# Reshaping a nanobody against a ubiquitin-like domain protein

Our target was a ubiquitin-like domain-containing protein from Nepetoideae: MASESPADATDDRIRVMMESPTADYYIVLKETSKVEVLMESVRKRWGPEYFTLHHGSQLMESHKKLTAYNVRDGSVIKVSYFAEFP

Our starting nanobody, numbered sequentially along its chain, was: EVQLVESGGGLVRAGGSLRLSCAASLRVSVVILNAMGWFRQDPGKEREFVAAIKLFSGSTSYPDSVKGRFTISKDNARNAVYLQMNNLKPEDTAVYYCAVDTNGGDGGYNFDYWGQGTQVTVSS

Co-folded model of the target and the binder:
Amino acid sequence: MASESPADATDDRIRVMMESPTADYYIVLKETSKVEVLMESVRKRWGPEYFTLHHGSQLMESHKKLTAYNVRDGSVIKVSYFAEFP
Amino acid sequence: EVQLVESGGGLVRAGGSLRLSCAASLRVSVVILNAMGWFRQDPGKEREFVAAIKLFSGSTSYPDSVKGRFTISKDNARNAVYLQMNNLKPEDTAVYYCAVDTNGGDGGYNFDYWGQGTQVTVSS
Repeated sequence: MASESPADATDDRIRVMMESPTADYYIVLKETSKVEVLMESVRKRWGPEYFTLHHGSQLMESHKKLTAYNVRDGSVIKVSYFAEFP
Repeated sequence: EVQLVESGGGLVRAGGSLRLSCAASLRVSVVILNAMGWFRQDPGKEREFVAAIKLFSGSTSYPDSVKGRFTISKDNARNAVYLQMNNLKPEDTAVYYCAVDTNGGDGGYNFDYWGQGTQVTVSS
């Protein structure tokens, strides 16, 4: 079983669709990236407001990898802002 | 970093059509992609907006000067956009630039990487 991998390791990036009530975008990254990378992309666009990220029903934690939540190419991550303190 | 390569420019008679292509090369490990678009510029003049498309929603924008004649489309798998230009007029003659917005802000456009341009010449 000495065959080389047919895939280039630099080609393993996935496109993750970030969906919020007011805007959406793609982010291209490795599936082994931490969720914090997605959170940083949201903060870059909308500042340091409080929000959560979900993949399906799973609430995502910043220190875990995207793979822990079965995030794949084309996955949609829902950005939810807290309707917090009036 | 994003590199943009345009193609498809050329010489065409008025009333004719051209299809421009732009491919984005994503060589960095992480990149945000909000939108891609096309601008054009005559020598000595300001760059003019031609078309834009939001890469997630597919929502498009055009100025009145090209609306109904030009259509922007996307291929997200290839990180590419296309500009179909129909019923071309001599005033469409320009260098056409592809642009990408990697940081969109308040849901508008903020194009921050640009291609080198492709010449479109429309003769009467």

Every structure and effect described here came from computer prediction, not measurement.

## 1. p.Val31Pro

We began in the binder's CDR1, where Val31 rested against the target's Val28 and shared a backbone hydrogen bond with it. Honestly, p.Val31Pro looked like a big step backward in predicted binding from the starting design, our first template. No reliable complex emerged. Proline has no amide hydrogen and constrains the backbone, so it probably disrupted that pairing.

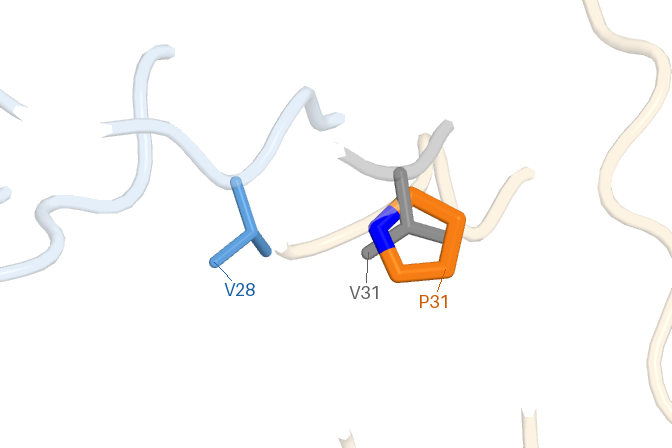
Here p.Val31Pro is overlaid on the template's pose near target Val28, with the old side chain gray, the new one orange and the target blue. The close-ups each come from a single predicted structure, whose polar contacts are dashed; the discussion ignores those that don't recur across predictions.

## 2. p.Ile32Lys

Next door, the binder's Ile32 lay against target Tyr25 and Ser41. When p.Ile32Lys was evaluated, the predicted effect was strongly unfavorable. The binder's placement became uncertain. A long, charged side chain presumably suited this spot poorly, especially with the target's positive Arg45 nearby.

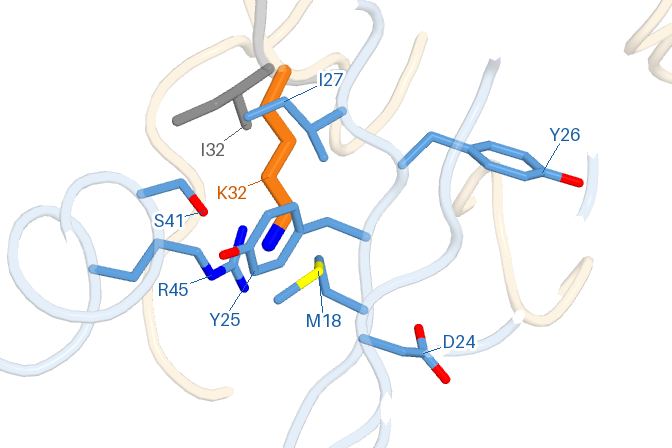
The p.Ile32Lys variant is overlaid on the template's pose near target Tyr25, Ser41 and Arg45.

## 3. p.Asn34Ala

Asn34, also in CDR1, hydrogen-bonded to Arg45 on a target helix. Now, when it came to p.Asn34Ala, predicted binding stayed about where it was, and we kept the template. Alanine lost the bond and only grazed target Asp24 and Tyr25, suggesting that the bond had contributed little.

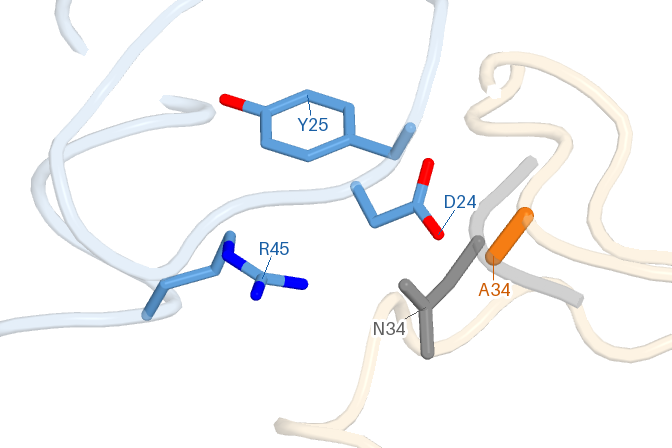
This is p.Asn34Ala with target Asp24, Tyr25 and Arg45.

## 4. p.Asn34Ser/p.Gly104Trp

This trial changed Asn34, still bonded to target Arg45, along with Gly104 in CDR3, which only brushed that arginine. Versus the template, the pair was predicted to bind better, and it became the new template.

Ser34 lightly touched target Tyr25. Trp104, though, nestled against target Tyr25, Lys44, Arg45 and Trp46 and hydrogen-bonded to the backbone of Ser41. Elsewhere, binder Ser29 gained a backbone hydrogen bond with target Arg13, while binder Ile32 lost touch with Ser41. A broad indole ring suits aromatic neighbors and long basic side chains, making tryptophan the likelier contributor, but the trial did not separate the replacements.

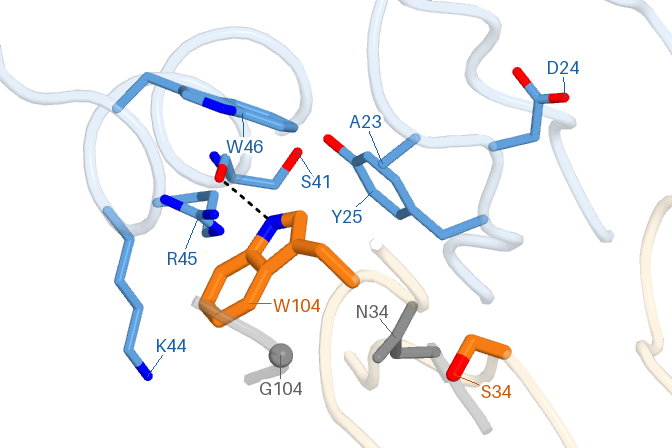
The p.Asn34Ser/p.Gly104Trp pair appears with target Tyr25, Ser41, Lys44, Arg45 and Trp46.

## 5. p.Ile32Val

We returned to binder Ile32, now resting on target Tyr25. For p.Ile32Val, the predicted effect was unfavorable, so isoleucine stayed. Valine touched target Tyr25 and Ile27, but binder Val31 lost its packing against target Val28, and binder Trp104 lost target Trp46. Removing one carbon may have shifted how the neighboring residues sat.

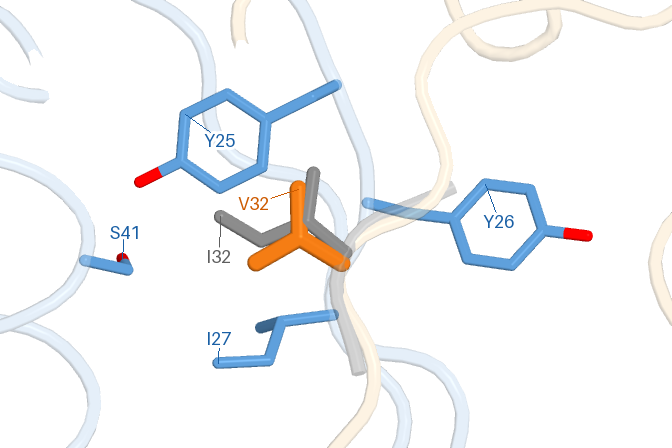
This is p.Ile32Val among target Tyr25, Ile27 and Ser41.

## 6. p.Leu33Asp

Leu33 in CDR1 paired its backbone with that of Tyr26 on a target strand. Following p.Leu33Asp, the modelled complex showed severely impaired binding, and we kept leucine. There was no trustworthy pose to inspect. Plausibly, a short, charged group could not stand in for leucine's nonpolar shape beside the tyrosine.

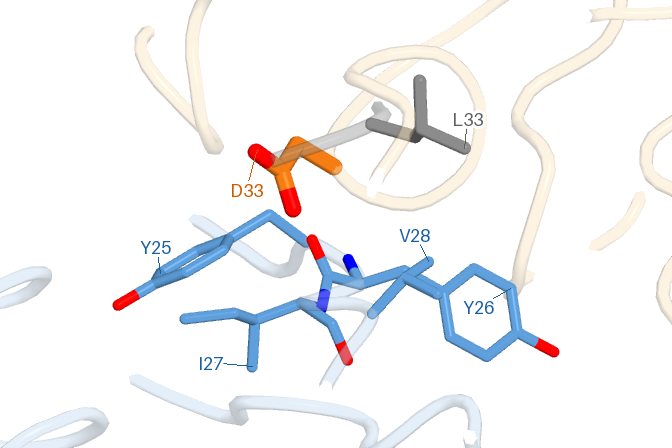
The p.Leu33Asp variant is overlaid on the template's pose beside target Tyr25 through Val28.

## 7. p.Leu55Ile

Over in CDR2, Leu55 leaned on the same target Tyr26. Honestly, p.Leu55Ile looked like a major step backward in the prediction, and we dropped it. The binder found no convincing placement. These side chains are isomers, so the likely issue was shape: isoleucine branches closer to the backbone.

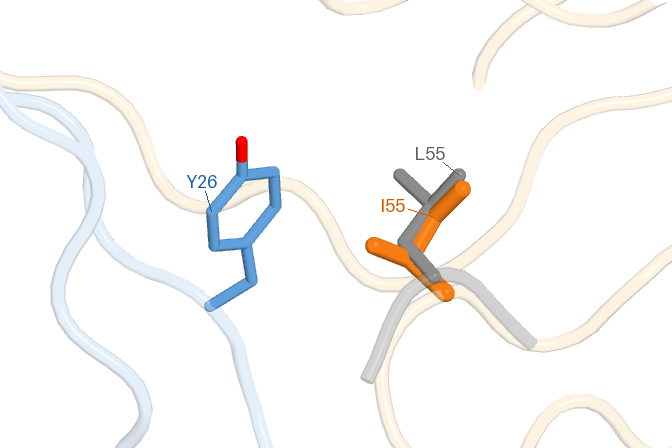
Here p.Leu55Ile is drawn with target Tyr26.

## 8. p.Leu26Tyr

The binder's Leu26, early in CDR1, lay against target Arg13 and Val28. We evaluated p.Leu26Tyr, and the predicted effect was about neutral, leaving the template unchanged. Tyrosine kept both contacts. Binder Ala77 gained a backbone hydrogen bond with target Arg15, while binder Val31 lost its packing on target Val28. Apparently there was room for a ring, but no net benefit.

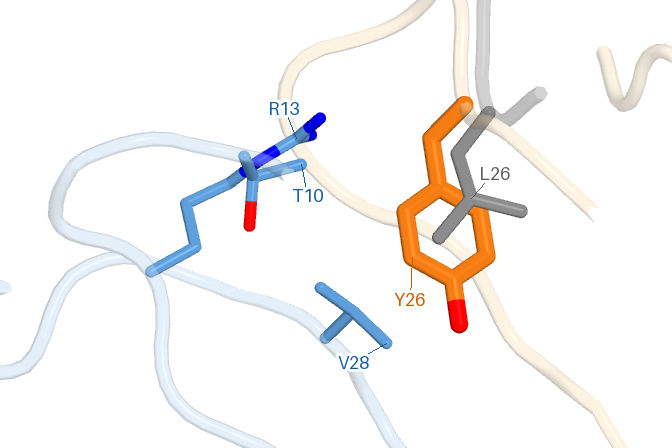
This is p.Leu26Tyr near target Thr10, Arg13 and Val28.

## 9. p.Trp104Gly/p.Asn110Gly

Both positions lay in CDR3. Trp104 engaged target Tyr25, Ser41, Lys44, Arg45 and Trp46, whereas Asn110 had no lasting target contact. When it came to this pair, predicted binding got worse, and the template stood.

Gly104 merely skimmed target Ala23 and Arg45, and Gly110 made no steady contact either. Binder Ile32 regained target Ser41, but binder Ser29 lost its bond with target Arg13, and binder Val31 its packing on target Val28. Losing the indole was the likeliest cause, although a glycine at 110 could also have loosened the loop.

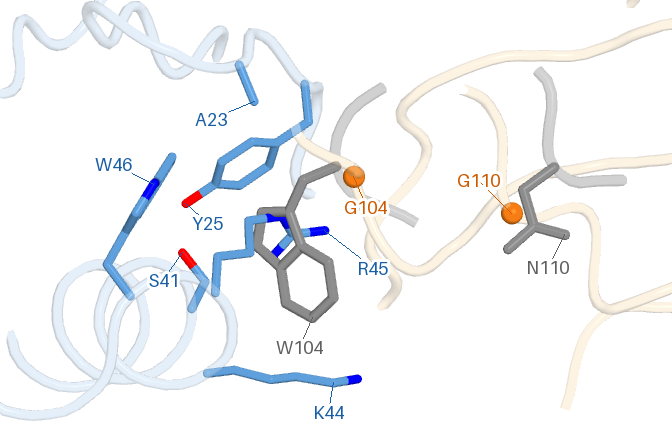
The p.Trp104Gly/p.Asn110Gly variant appears with target Ala23, Tyr25, Lys44, Arg45 and Trp46.

## 10. p.Val31Phe

Binder Val31, you'll recall, met target Val28 through both packing and a backbone hydrogen bond. Versus the template, p.Val31Phe was predicted to bind far worse and was set aside. No dependable pose formed. Phenylalanine retains the amide hydrogen, but its ring was probably too bulky for the two backbones to stay close.

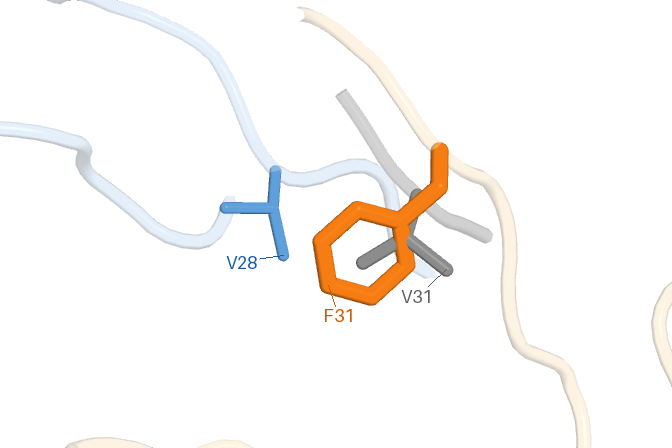
Here p.Val31Phe is drawn with target Val28.

## 11. p.Leu33Val

We revisited binder Leu33, the backbone partner of target Tyr26. For p.Leu33Val, the computed effect on binding was heavily unfavorable, so leucine remained. The complex was too uncertain to read. Valine is nonpolar and usually comfortable in strands, so its shorter reach or earlier branching may have been the problem.

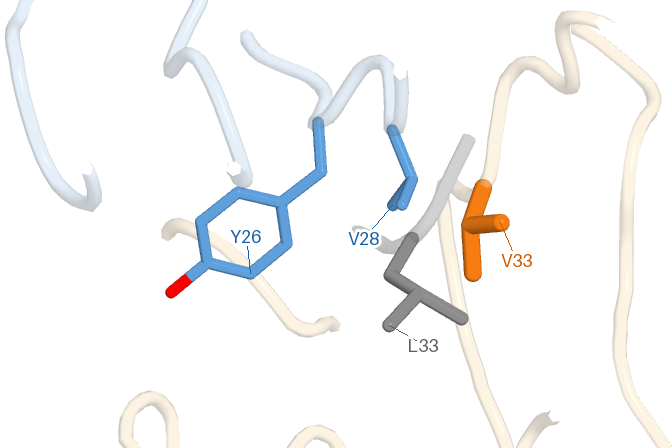
This is p.Leu33Val with target Tyr26 and Val28.

## 12. p.Ile32Thr/p.Leu55Tyr

Binder Ile32 and Leu55 rested on adjacent target tyrosines, Tyr25 and Tyr26 respectively. Following the double replacement, predicted binding was badly impaired, and neither change was kept. No credible arrangement emerged. Threonine made one nonpolar contact residue smaller and more polar, while tyrosine enlarged the other; either could have been responsible.

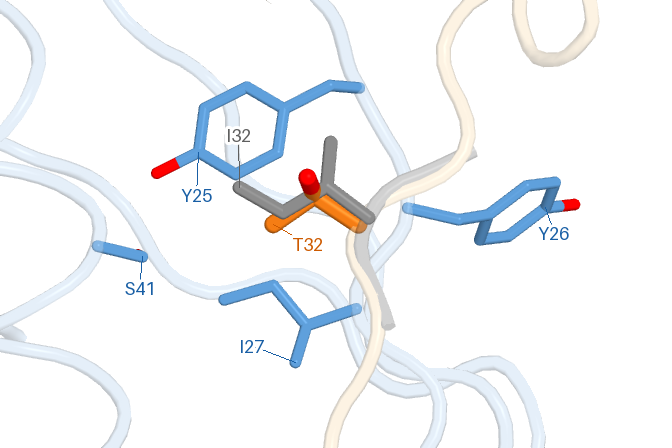
The p.Ile32Thr replacement is shown with target Tyr25, Tyr26, Ile27 and Ser41.

## 13. p.Leu33Ile

Here binder Leu33, hydrogen-bonded through its backbone to target Tyr26, became its isomer. Honestly, p.Leu33Ile looked like a large step backward in predicted binding, and the template stayed. Again, the pose was unreliable. Taken with aspartate and valine, this suggested a need for leucine's particular shape, which the backbone bond alone did not explain.

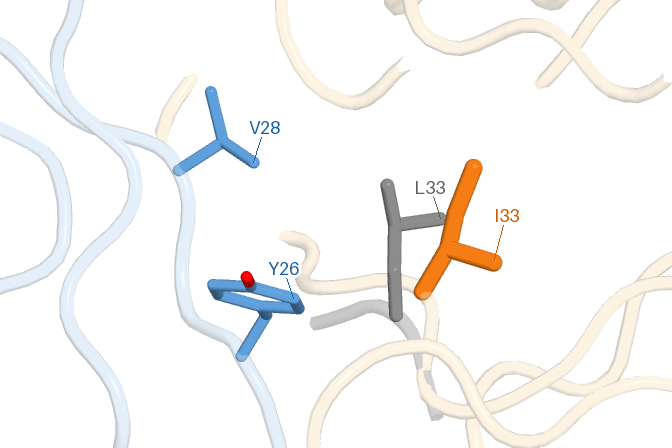
The p.Leu33Ile variant is overlaid on the template's pose near target Tyr26 and Val28.

## 14. p.Val31Ile

Binder Val31 still sat against target Val28, their backbones paired. We evaluated p.Val31Ile, and the predicted effect was favorable, giving us a new template.

Isoleucine preserved both interactions. In CDR2, Lys54 now rested on target Asp24, and Ser57 hydrogen-bonded to it through backbone and side chain. Meanwhile, binder Val30 lost target Ile27, and framework Asn76 lost a hydrogen bond to target Tyr26. One extra carbon perhaps adjusted the fit without proline's constraint or phenylalanine's bulk, though the local contacts did not explain the gain.

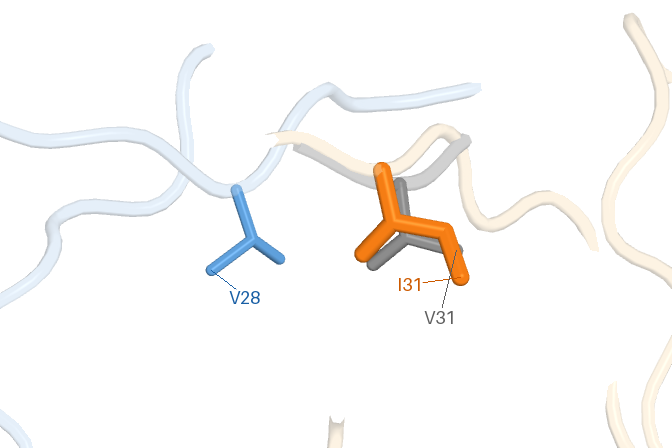
Here p.Val31Ile is drawn with target Val28.

## 15. p.Leu55Tyr

Binder Leu55, lying against target Tyr26, was now changed on its own. With p.Leu55Tyr, predicted binding got much worse, so we held on to leucine. The binder had no well-defined placement. Tyrosine could therefore do the damage without Thr32, at least in this template. Like isoleucine, it probably failed to match the space leucine filled.

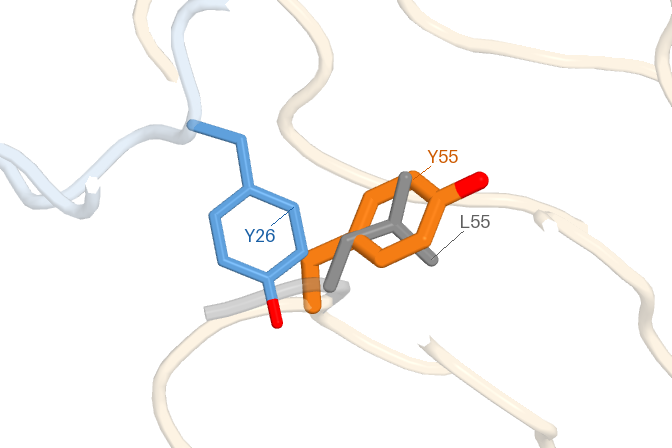
This is p.Leu55Tyr with target Tyr26.

## 16. p.Phe56Arg

Phe56 in CDR2 contacted target Met17 and two acidic residues, Glu19 and Asp24. Versus the template, p.Phe56Arg was predicted to bind better, and we carried it forward. Arginine lay along target Met17, Asp24 and Tyr25 and formed a salt bridge with Asp24. Its long stem likely preserved useful packing while its positive tip complemented the acidic patch.

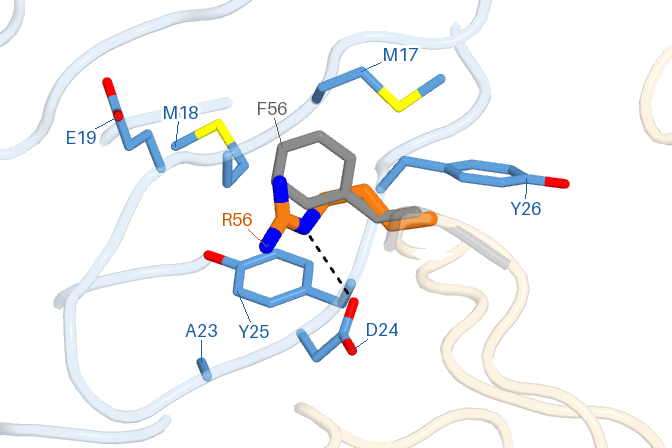
The p.Phe56Arg replacement appears among target Met17, Glu19, Asp24 and Tyr25.

## 17. p.Ile31Val/p.Ser34Asn

This trial restored two original CDR1 residues. Binder Ile31 had been packing and backbone-pairing with target Val28, and binder Ser34 had been resting on target Tyr25. The predicted effect was strongly unfavorable, and the template stood. No secure pose remained, even though both residues had been tolerated at the start. Their fit may have depended on the surrounding replacements, but we could not tell which reversal mattered.

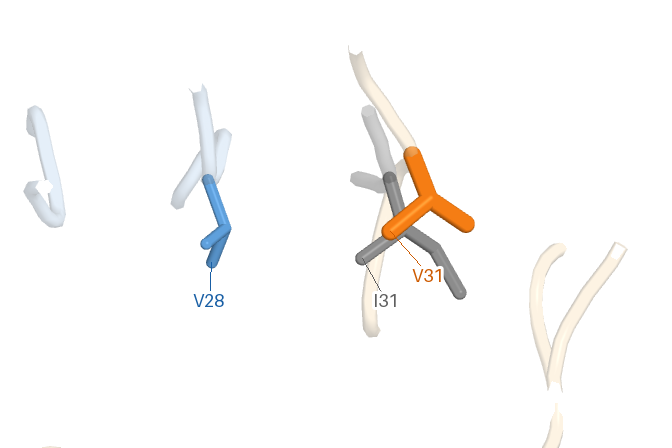
The p.Ile31Val replacement is shown with target Val28.

## What this target wanted

The best design came from trial 16 and carried p.Val31Ile/p.Asn34Ser/p.Phe56Arg/p.Gly104Trp. It had a confidently modelled interface and was predicted to bind far better than the starting nanobody.

Its sequence was: EVQLVESGGGLVRAGGSLRLSCAASLRVSVIILSAMGWFRQDPGKEREFVAAIKLRSGSTSYPDSVKGRFTISKDNARNAVYLQMNNLKPEDTAVYYCAVDTNWGDGGYNFDYWGQGTQVTVSS

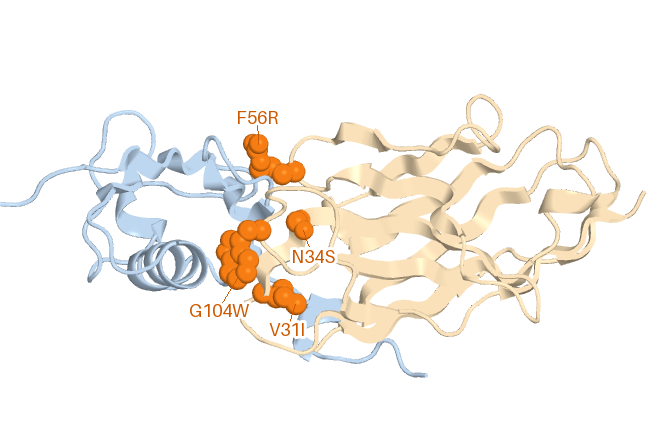
The whole final complex shows the target in pale blue, the binder in pale orange and the side chains changed from the start as orange spheres.

So, what did the predictions favor? At the center was CDR1 running along the target's strand, with binder Ile31 and Leu33 backbone-bonded to target Val28 and Tyr26. The preferred side chains were nonpolar and precisely shaped: isoleucine at binder positions 31 and 32, and leucine at 33 and 55, both beside target Tyr26.

Around that core, the predictions favored a positive Arg56 facing target Asp24, supported by binder Lys54 and Ser57. They also favored a large aromatic Trp104 against target Tyr25 and the helical Lys44, Arg45 and Trp46, with binder Asp106 forming a salt bridge to Arg45. Serine accompanied that tryptophan at binder position 34, although its own contribution remained unresolved. Position 26 accepted leucine or tyrosine.

The changes to avoid, by these predictions, were proline or a bulky ring at binder position 31, charge at 32 or 33, a shorter side chain at 32, and tyrosine at 55. Even the seemingly mild swap of leucine for isoleucine at 33 or 55 was strongly disfavored.